Side-chain replacements in a nanobody against RNA polymerase subunit alpha

The target was DNA-directed RNA polymerase subunit alpha from Blastopirellula, possibly a single domain of it: MTRIPLNAAAQESESLMSKLEMSTAEIGLTVRTTNCLEERGIFTVRDLLNCTRADLLSISNFGEKTLEEVYASLESIGFYRKARQAMAV

The starting binder was a nanobody of 119 residues: QVQLQESGGGLVQAGGSLRLSCAASGSTSLIRYMGWYRQAPGKEREFVAAISSAGITFYRDSVKGRFTISRDNAKNTVYLQMNSLKPEDTAVYYCAAHVYVAGRYESYWGQGTQVTVSS

Computed backbone of the complex, before any changes:
């Protein structure tokens, strides 16, 4: 029988790890959203994932629509919010 | 807490060069980024350049190729080398340090140093 699940999980983990260092400017965000993030010193995917929803909403000119843009971009590269991922299982 | 001390601002002719320095003290081991922001009169403060604790750099597009951020870890100091300066680079330049711990972030700011580029 195959042992692919362990290798596949490891490859997926390594692929996601490499994406953590991607710039927020490289994940399909609007220029406006990228500027908001840069003004708060949020430069990479890792930085975004370390921010709570409340942290992001505290950014000037950063509301619910901008937050949904950020989450959609993260999901497009493989990072899902915990509640959405739990529902998918 | 992080304290930042800036230096190196001044008046320079267009095409000239200037080097800014920012020394960090206090709880420096938690700093994830140090960087530079600038604010011209009547405009919002804008990002210029940042360097991570791992040495990864980020630049505003309009300064790429002209400005270089670097770090001296032994001194907890970052530098901004500004070459080929233009009048539109005229602004107050602020040093910043960003700390990210478990979903909390805090930013610390210097008092600013004036850079004036004359035509």

All structures and binding outcomes described here were computed, and none was measured. Residues are numbered sequentially along each chain, without an antibody numbering scheme.

The site centred on target residues E38 to D47. In the starting model, binder residues Y33, F47, A50 and F58 gathered around target F43, while binder Y37 hydrogen-bonded to the backbone of target E38. CDR1 engaged target D47, and CDR3 lay against target R40 and G41. Each candidate was made from the best design so far, the incumbent, and compared with it.

The first candidate combined Y33F in CDR1 with G103S in CDR3. Binder Y33 had packed against target F43 and D47 and hydrogen-bonded to D47, while G103 grazed target N50, T52 and D55. Predicted recognition of the target was far poorer. No reliable pose emerged. Phenylalanine lacks the hydroxyl to bond with D47, a plausible cause, although the serine may also have mattered.

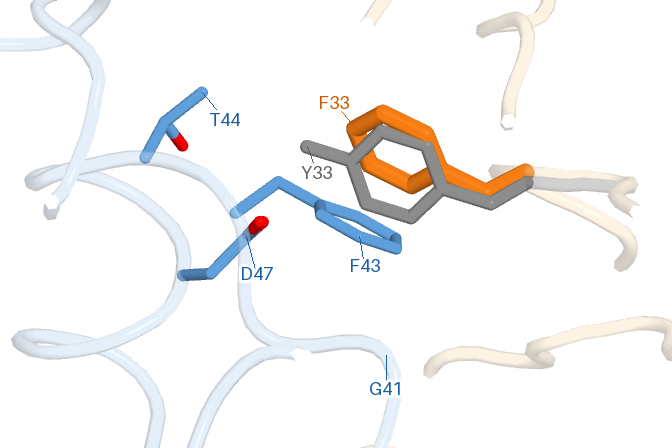
Y33F is overlaid on the earlier pose, with the old side chain gray, the new one orange, and target G41, F43, T44 and D47 blue. Here and below, any dashes link polar atoms that lie close in one sampled model; the text follows the consensus of the predictions, so the two can differ.

The next candidate paired F58M in CDR2 with Y100E in CDR3. Binder F58 had rested on target F43 and T44, whereas Y100 had no steady partner. Modelled with the target, this variant seemed a much weaker binder. It could not be placed with confidence. Losing a ring beside F43 or bringing a carboxylate toward an acid-rich site could each have been responsible.

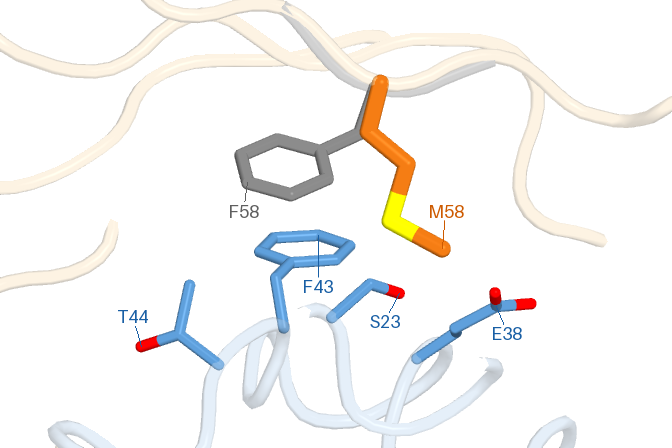
F58M is overlaid on the earlier pose beside target S23, E38, F43 and T44.

Y100I and Y105F came together in CDR3, where Y100 lacked a steady contact and Y105 leaned on target R40. The result was a predicted gain in affinity. F105 made a backbone hydrogen bond to target R40 and nestled among R40, I42, C51, D55 and I59, while I100 only brushed the target. Binder H98 also gained contact with target R40, and binder W109 with target E39. A ring without a hydroxyl probably suited this partly hydrophobic patch, though the pair shared the credit. Both replacements were carried forward.

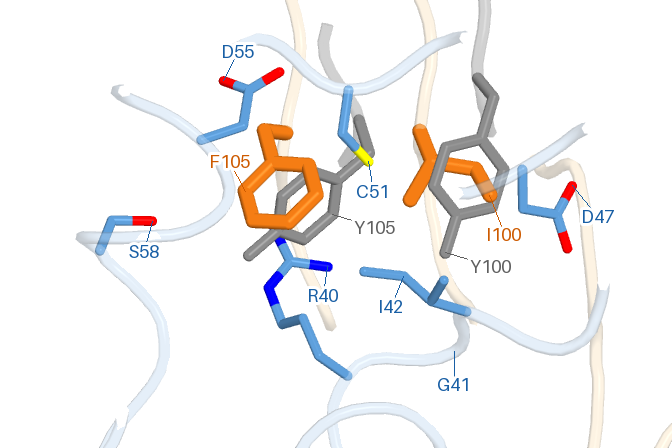
Y105F and Y100I are shown with target R40, G41, I42, D47, C51, D55 and S58.

Another CDR3 pair was H98Y with E106W. Binder H98 had lain against target R40 and G41, and the backbone of E106 had hydrogen-bonded to R40. With these replacements, binding was expected to be far poorer than the incumbent's. The model found no dependable pose, so crowding by the larger rings remained a guess.

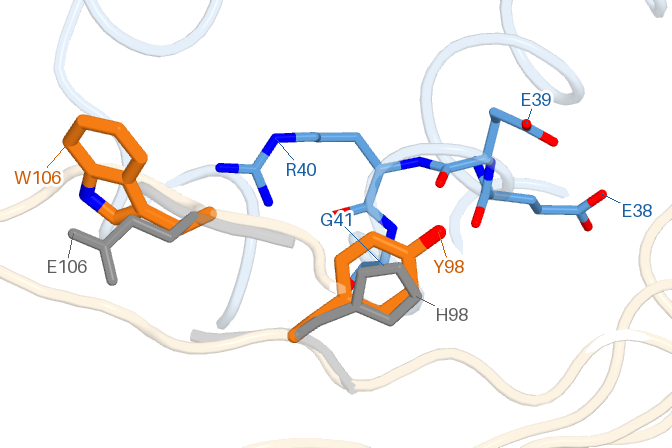
H98Y and E106W are overlaid on the earlier pose near target E38, E39, R40 and G41.

H98E and F105M replaced the histidine over target R40 and G41 and the ring in the patch around target I42. In silico, affinity declined sharply relative to the incumbent. The binder's placement was uncertain. Glutamate may have been repelled by target E38 and E39, and flexible methionine may have filled the patch less well.

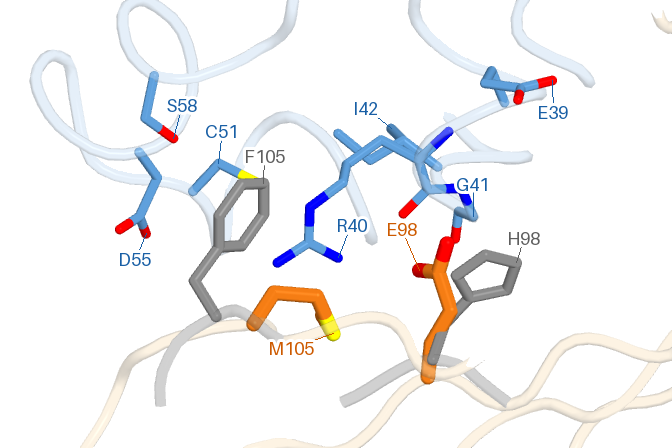
F105M and H98E are overlaid on the earlier pose with target E39, R40, G41, I42, C51, D55 and S58.

The same binder residues, both touching target R40, were then changed through H98R and F105E. Recognition of the target was predicted to be much poorer. No convincing complex formed in the model. Both replacements put charge at packed positions, and either might have been costly.

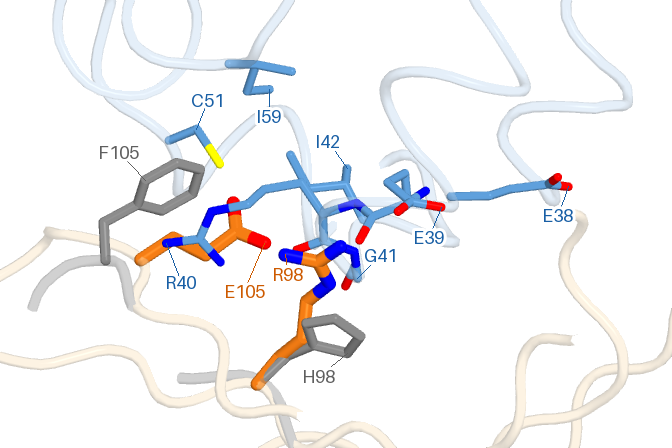
F105E and H98R are overlaid on the earlier pose with target E38 through I42, C51 and I59.

F105E was also tried alone, removing the ring that touched target R40, I42, C51, D55 and I59. The modelled variant appeared to bind far more weakly. It had no reliable pose, so this replacement sufficed to do the damage. A carboxylate probably paid heavily for shedding water among nonpolar side chains and beside acidic D55.

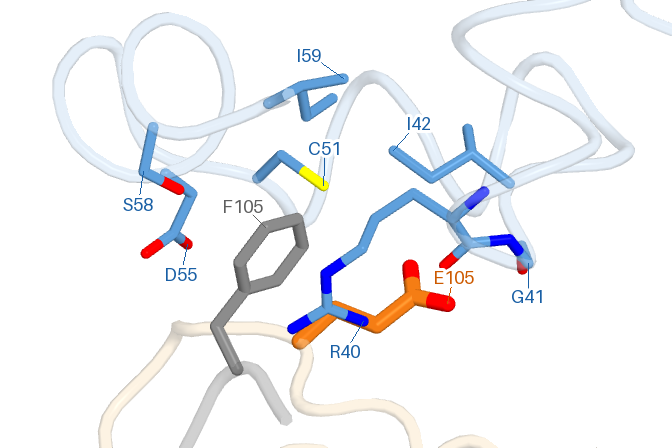
F105E is overlaid on the earlier pose amid target R40, G41, I42, C51, D55, S58 and I59.

Y33A and H98F changed the binder tyrosine on target F43 and D47 and the histidine on target R40 and G41. They gave a large predicted loss of affinity. The pose shifted, with A33 touching only target F43 and F98 touching G41 and F43. Binder F105 lost target I59, and binder W109 lost target E39. Alanine's inability to reach D47 was a plausible cause, though it was not tested alone.

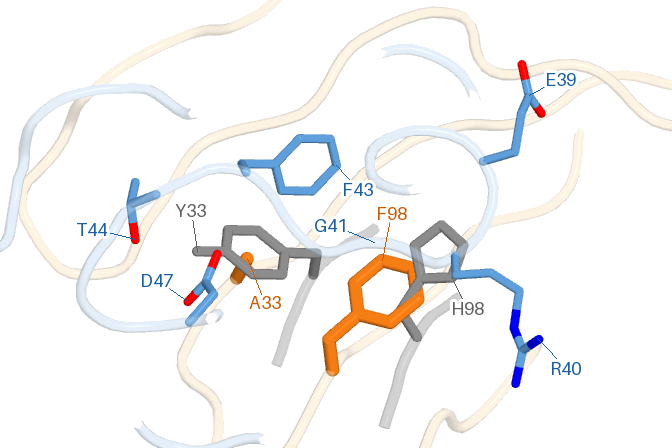
H98F and Y33A are shown with target E39, R40, G41, F43, T44 and D47.

Y33V and the CDR2 replacement A50V altered neighbours of target F43, of which Y33 also bonded to target D47. With both made, binding was expected to be far poorer. The binder adopted a different pose, in which V33 met target L49 and V50 had no steady contact. Branched valines may have fitted badly around F43, and neither side chain could supply the bond to D47.

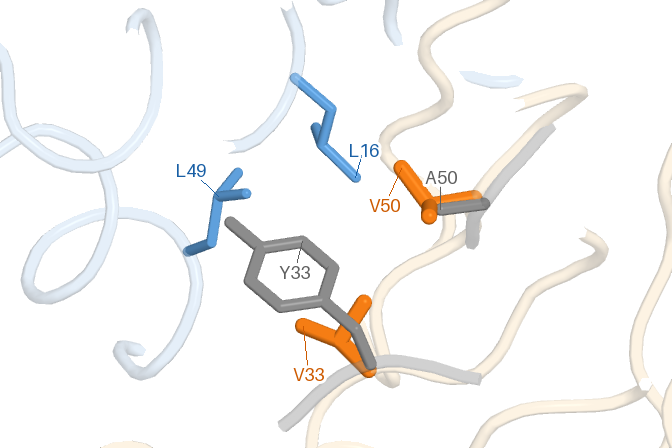
Y33V and A50V are shown with target L16 and L49, the old binder overlaid on the new pose.

H98Y by itself changed the binder ring over target R40 and G41. Computed affinity fell far below the incumbent's. No trustworthy pose was found. Tyrosine was thus unfavourable even without E106W, perhaps because its length or its hydroxyl could not be accommodated.

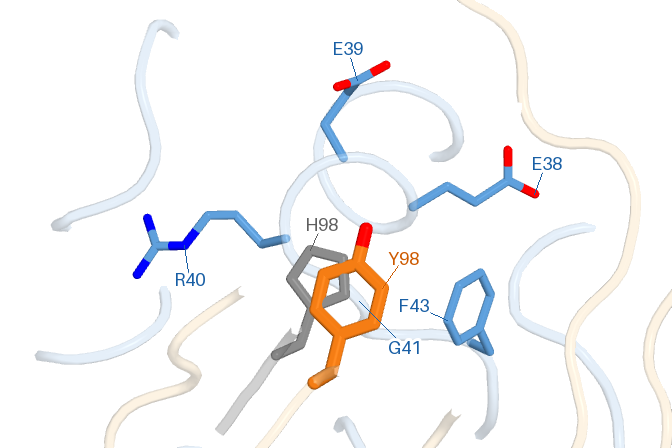
H98Y is shown with target E38, E39, R40, G41 and F43.

H98F was next combined with A102P in CDR3. Binder H98 had covered target R40 and G41, while A102 had no steady contact. Predicted recognition of the target was better. F98 kept the histidine's partners and P102 reached target N50, although binder W109 lost target E39. Phenylalanine may have offered packing without a hydroxyl to bury, and proline may have stiffened the loop, but their effects were not separated. This candidate became the incumbent.

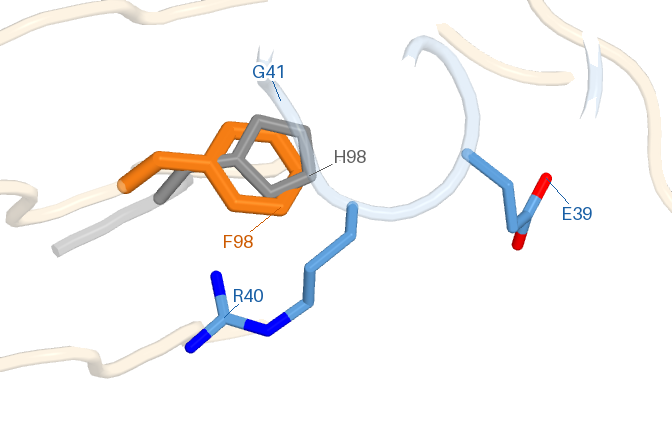
H98F is shown with target E39, R40 and G41.

In CDR1, R32E and Y33F replaced the binder's salt bridge and hydrogen bond partners for target D47. Modelled in complex, the variant seemed a far weaker binder. Its position could not be settled. The likely explanation was that D47 lost its polar partners and faced a like charge instead.

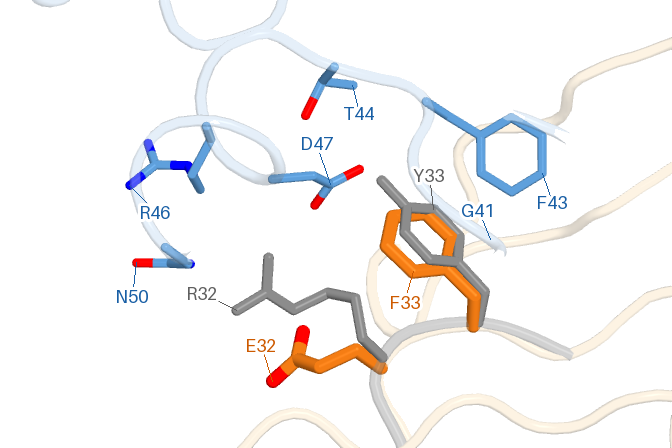
Y33F and R32E are overlaid on the earlier pose with target G41, F43, T44, R46, D47 and N50.

I100Y restored the original residue where the binder's isoleucine now touched target I42. This produced a predicted loss of affinity. Y100 lay on target G41 and hydrogen-bonded to the backbones of R40 and G41, but the I42 contact disappeared and binder P102 left target N50. The new bonds apparently did not repay the lost packing.

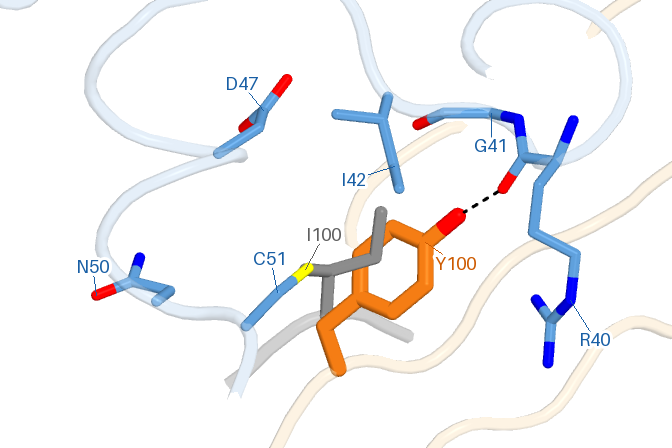
I100Y is shown with target R40, G41, I42, D47, N50 and C51.

F105I put an aliphatic side chain in place of the binder ring spanning target R40, I42, C51, D55 and I59. With this replacement, binding was expected to be poorer. I105 touched target I42, D47 and C51, and backbone hydrogen bonds appeared from binder V101 to target N50 and from binder G103 to target N50 and T52. However, binder residues 105 and 106 lost their bonds to target R40, and I100 and P102 lost their packing. Hydrophobicity alone seemed insufficient, with the flat ring probably helping to position the loop.

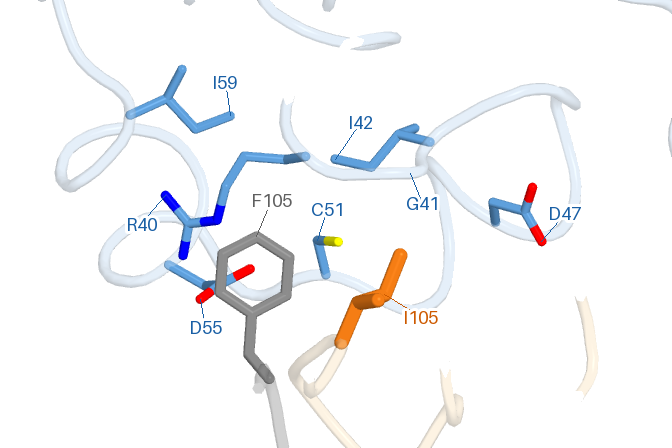
F105I is shown with target R40, G41, I42, D47, C51, D55 and I59.

F98R exchanged the binder ring on target R40 and G41 for a long, positive side chain. In silico, affinity dropped steeply against the incumbent. There was no reliable pose to inspect, but repulsion from R40 and lost ring packing were reasonable suspects.

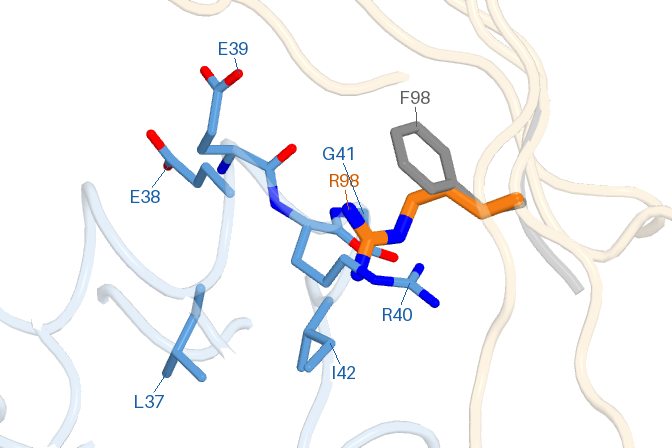
F98R is overlaid on the earlier pose beside target L37 through I42.

Y33H replaced the binder tyrosine that packed against target F43 and D47 and hydrogen-bonded to D47. Predicted recognition of the target was better. H33 preserved these interactions, while binder R32 gained a salt bridge to target E21 and a hydrogen bond to target T44, and binder I100 reached D47. The smaller polar ring may have let its neighbours settle closer. The replacement was kept.

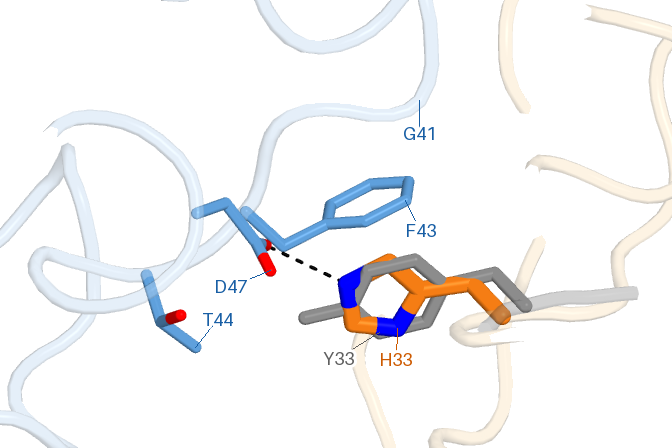
Y33H is shown with target G41, F43, T44 and D47.

The best design overall carried Y33H, H98F, Y100I, A102P and Y105F. It had a confidently modelled interface and was predicted to bind far better than the start. Its sequence was: QVQLQESGGGLVQAGGSLRLSCAASGSTSLIRHMGWYRQAPGKEREFVAAISSAGITFYRDSVKGRFTISRDNAKNTVYLQMNSLKPEDTAVYYCAAFVIVPGRFESYWGQGTQVTVSS

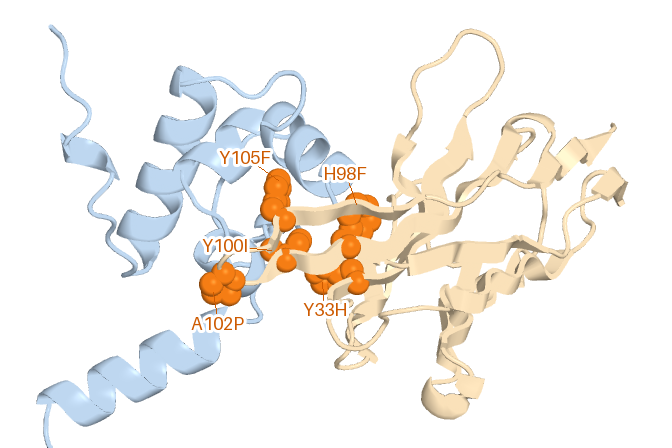
The whole final complex is shown with the target pale blue, the binder pale orange and the changed side chains as orange spheres.

For this target, the predictions favoured a CDR3 with nonpolar side chains at its contact points: phenylalanine at 105 against target I42, C51 and I59, isoleucine at 100 beside I42, and, as a pair, phenylalanine at 98 over target R40 and G41 with proline at 102 near target N50. In CDR1 they favoured a hydrogen-bonding ring at 33, histidine over tyrosine, with R32 retained to pair with target E21 and D47 despite nearby target R46. Binder F47, A50 and F58 remained around target F43, and binder Y37 held the backbone of target E38, though none was tested alone.

The predictions argued against tyrosine or arginine at binder position 98, tyrosine at 100, and glutamate or, less severely, isoleucine at 105. Every candidate that removed the polar group at 33 also fared much worse in the models, although each carried a second replacement.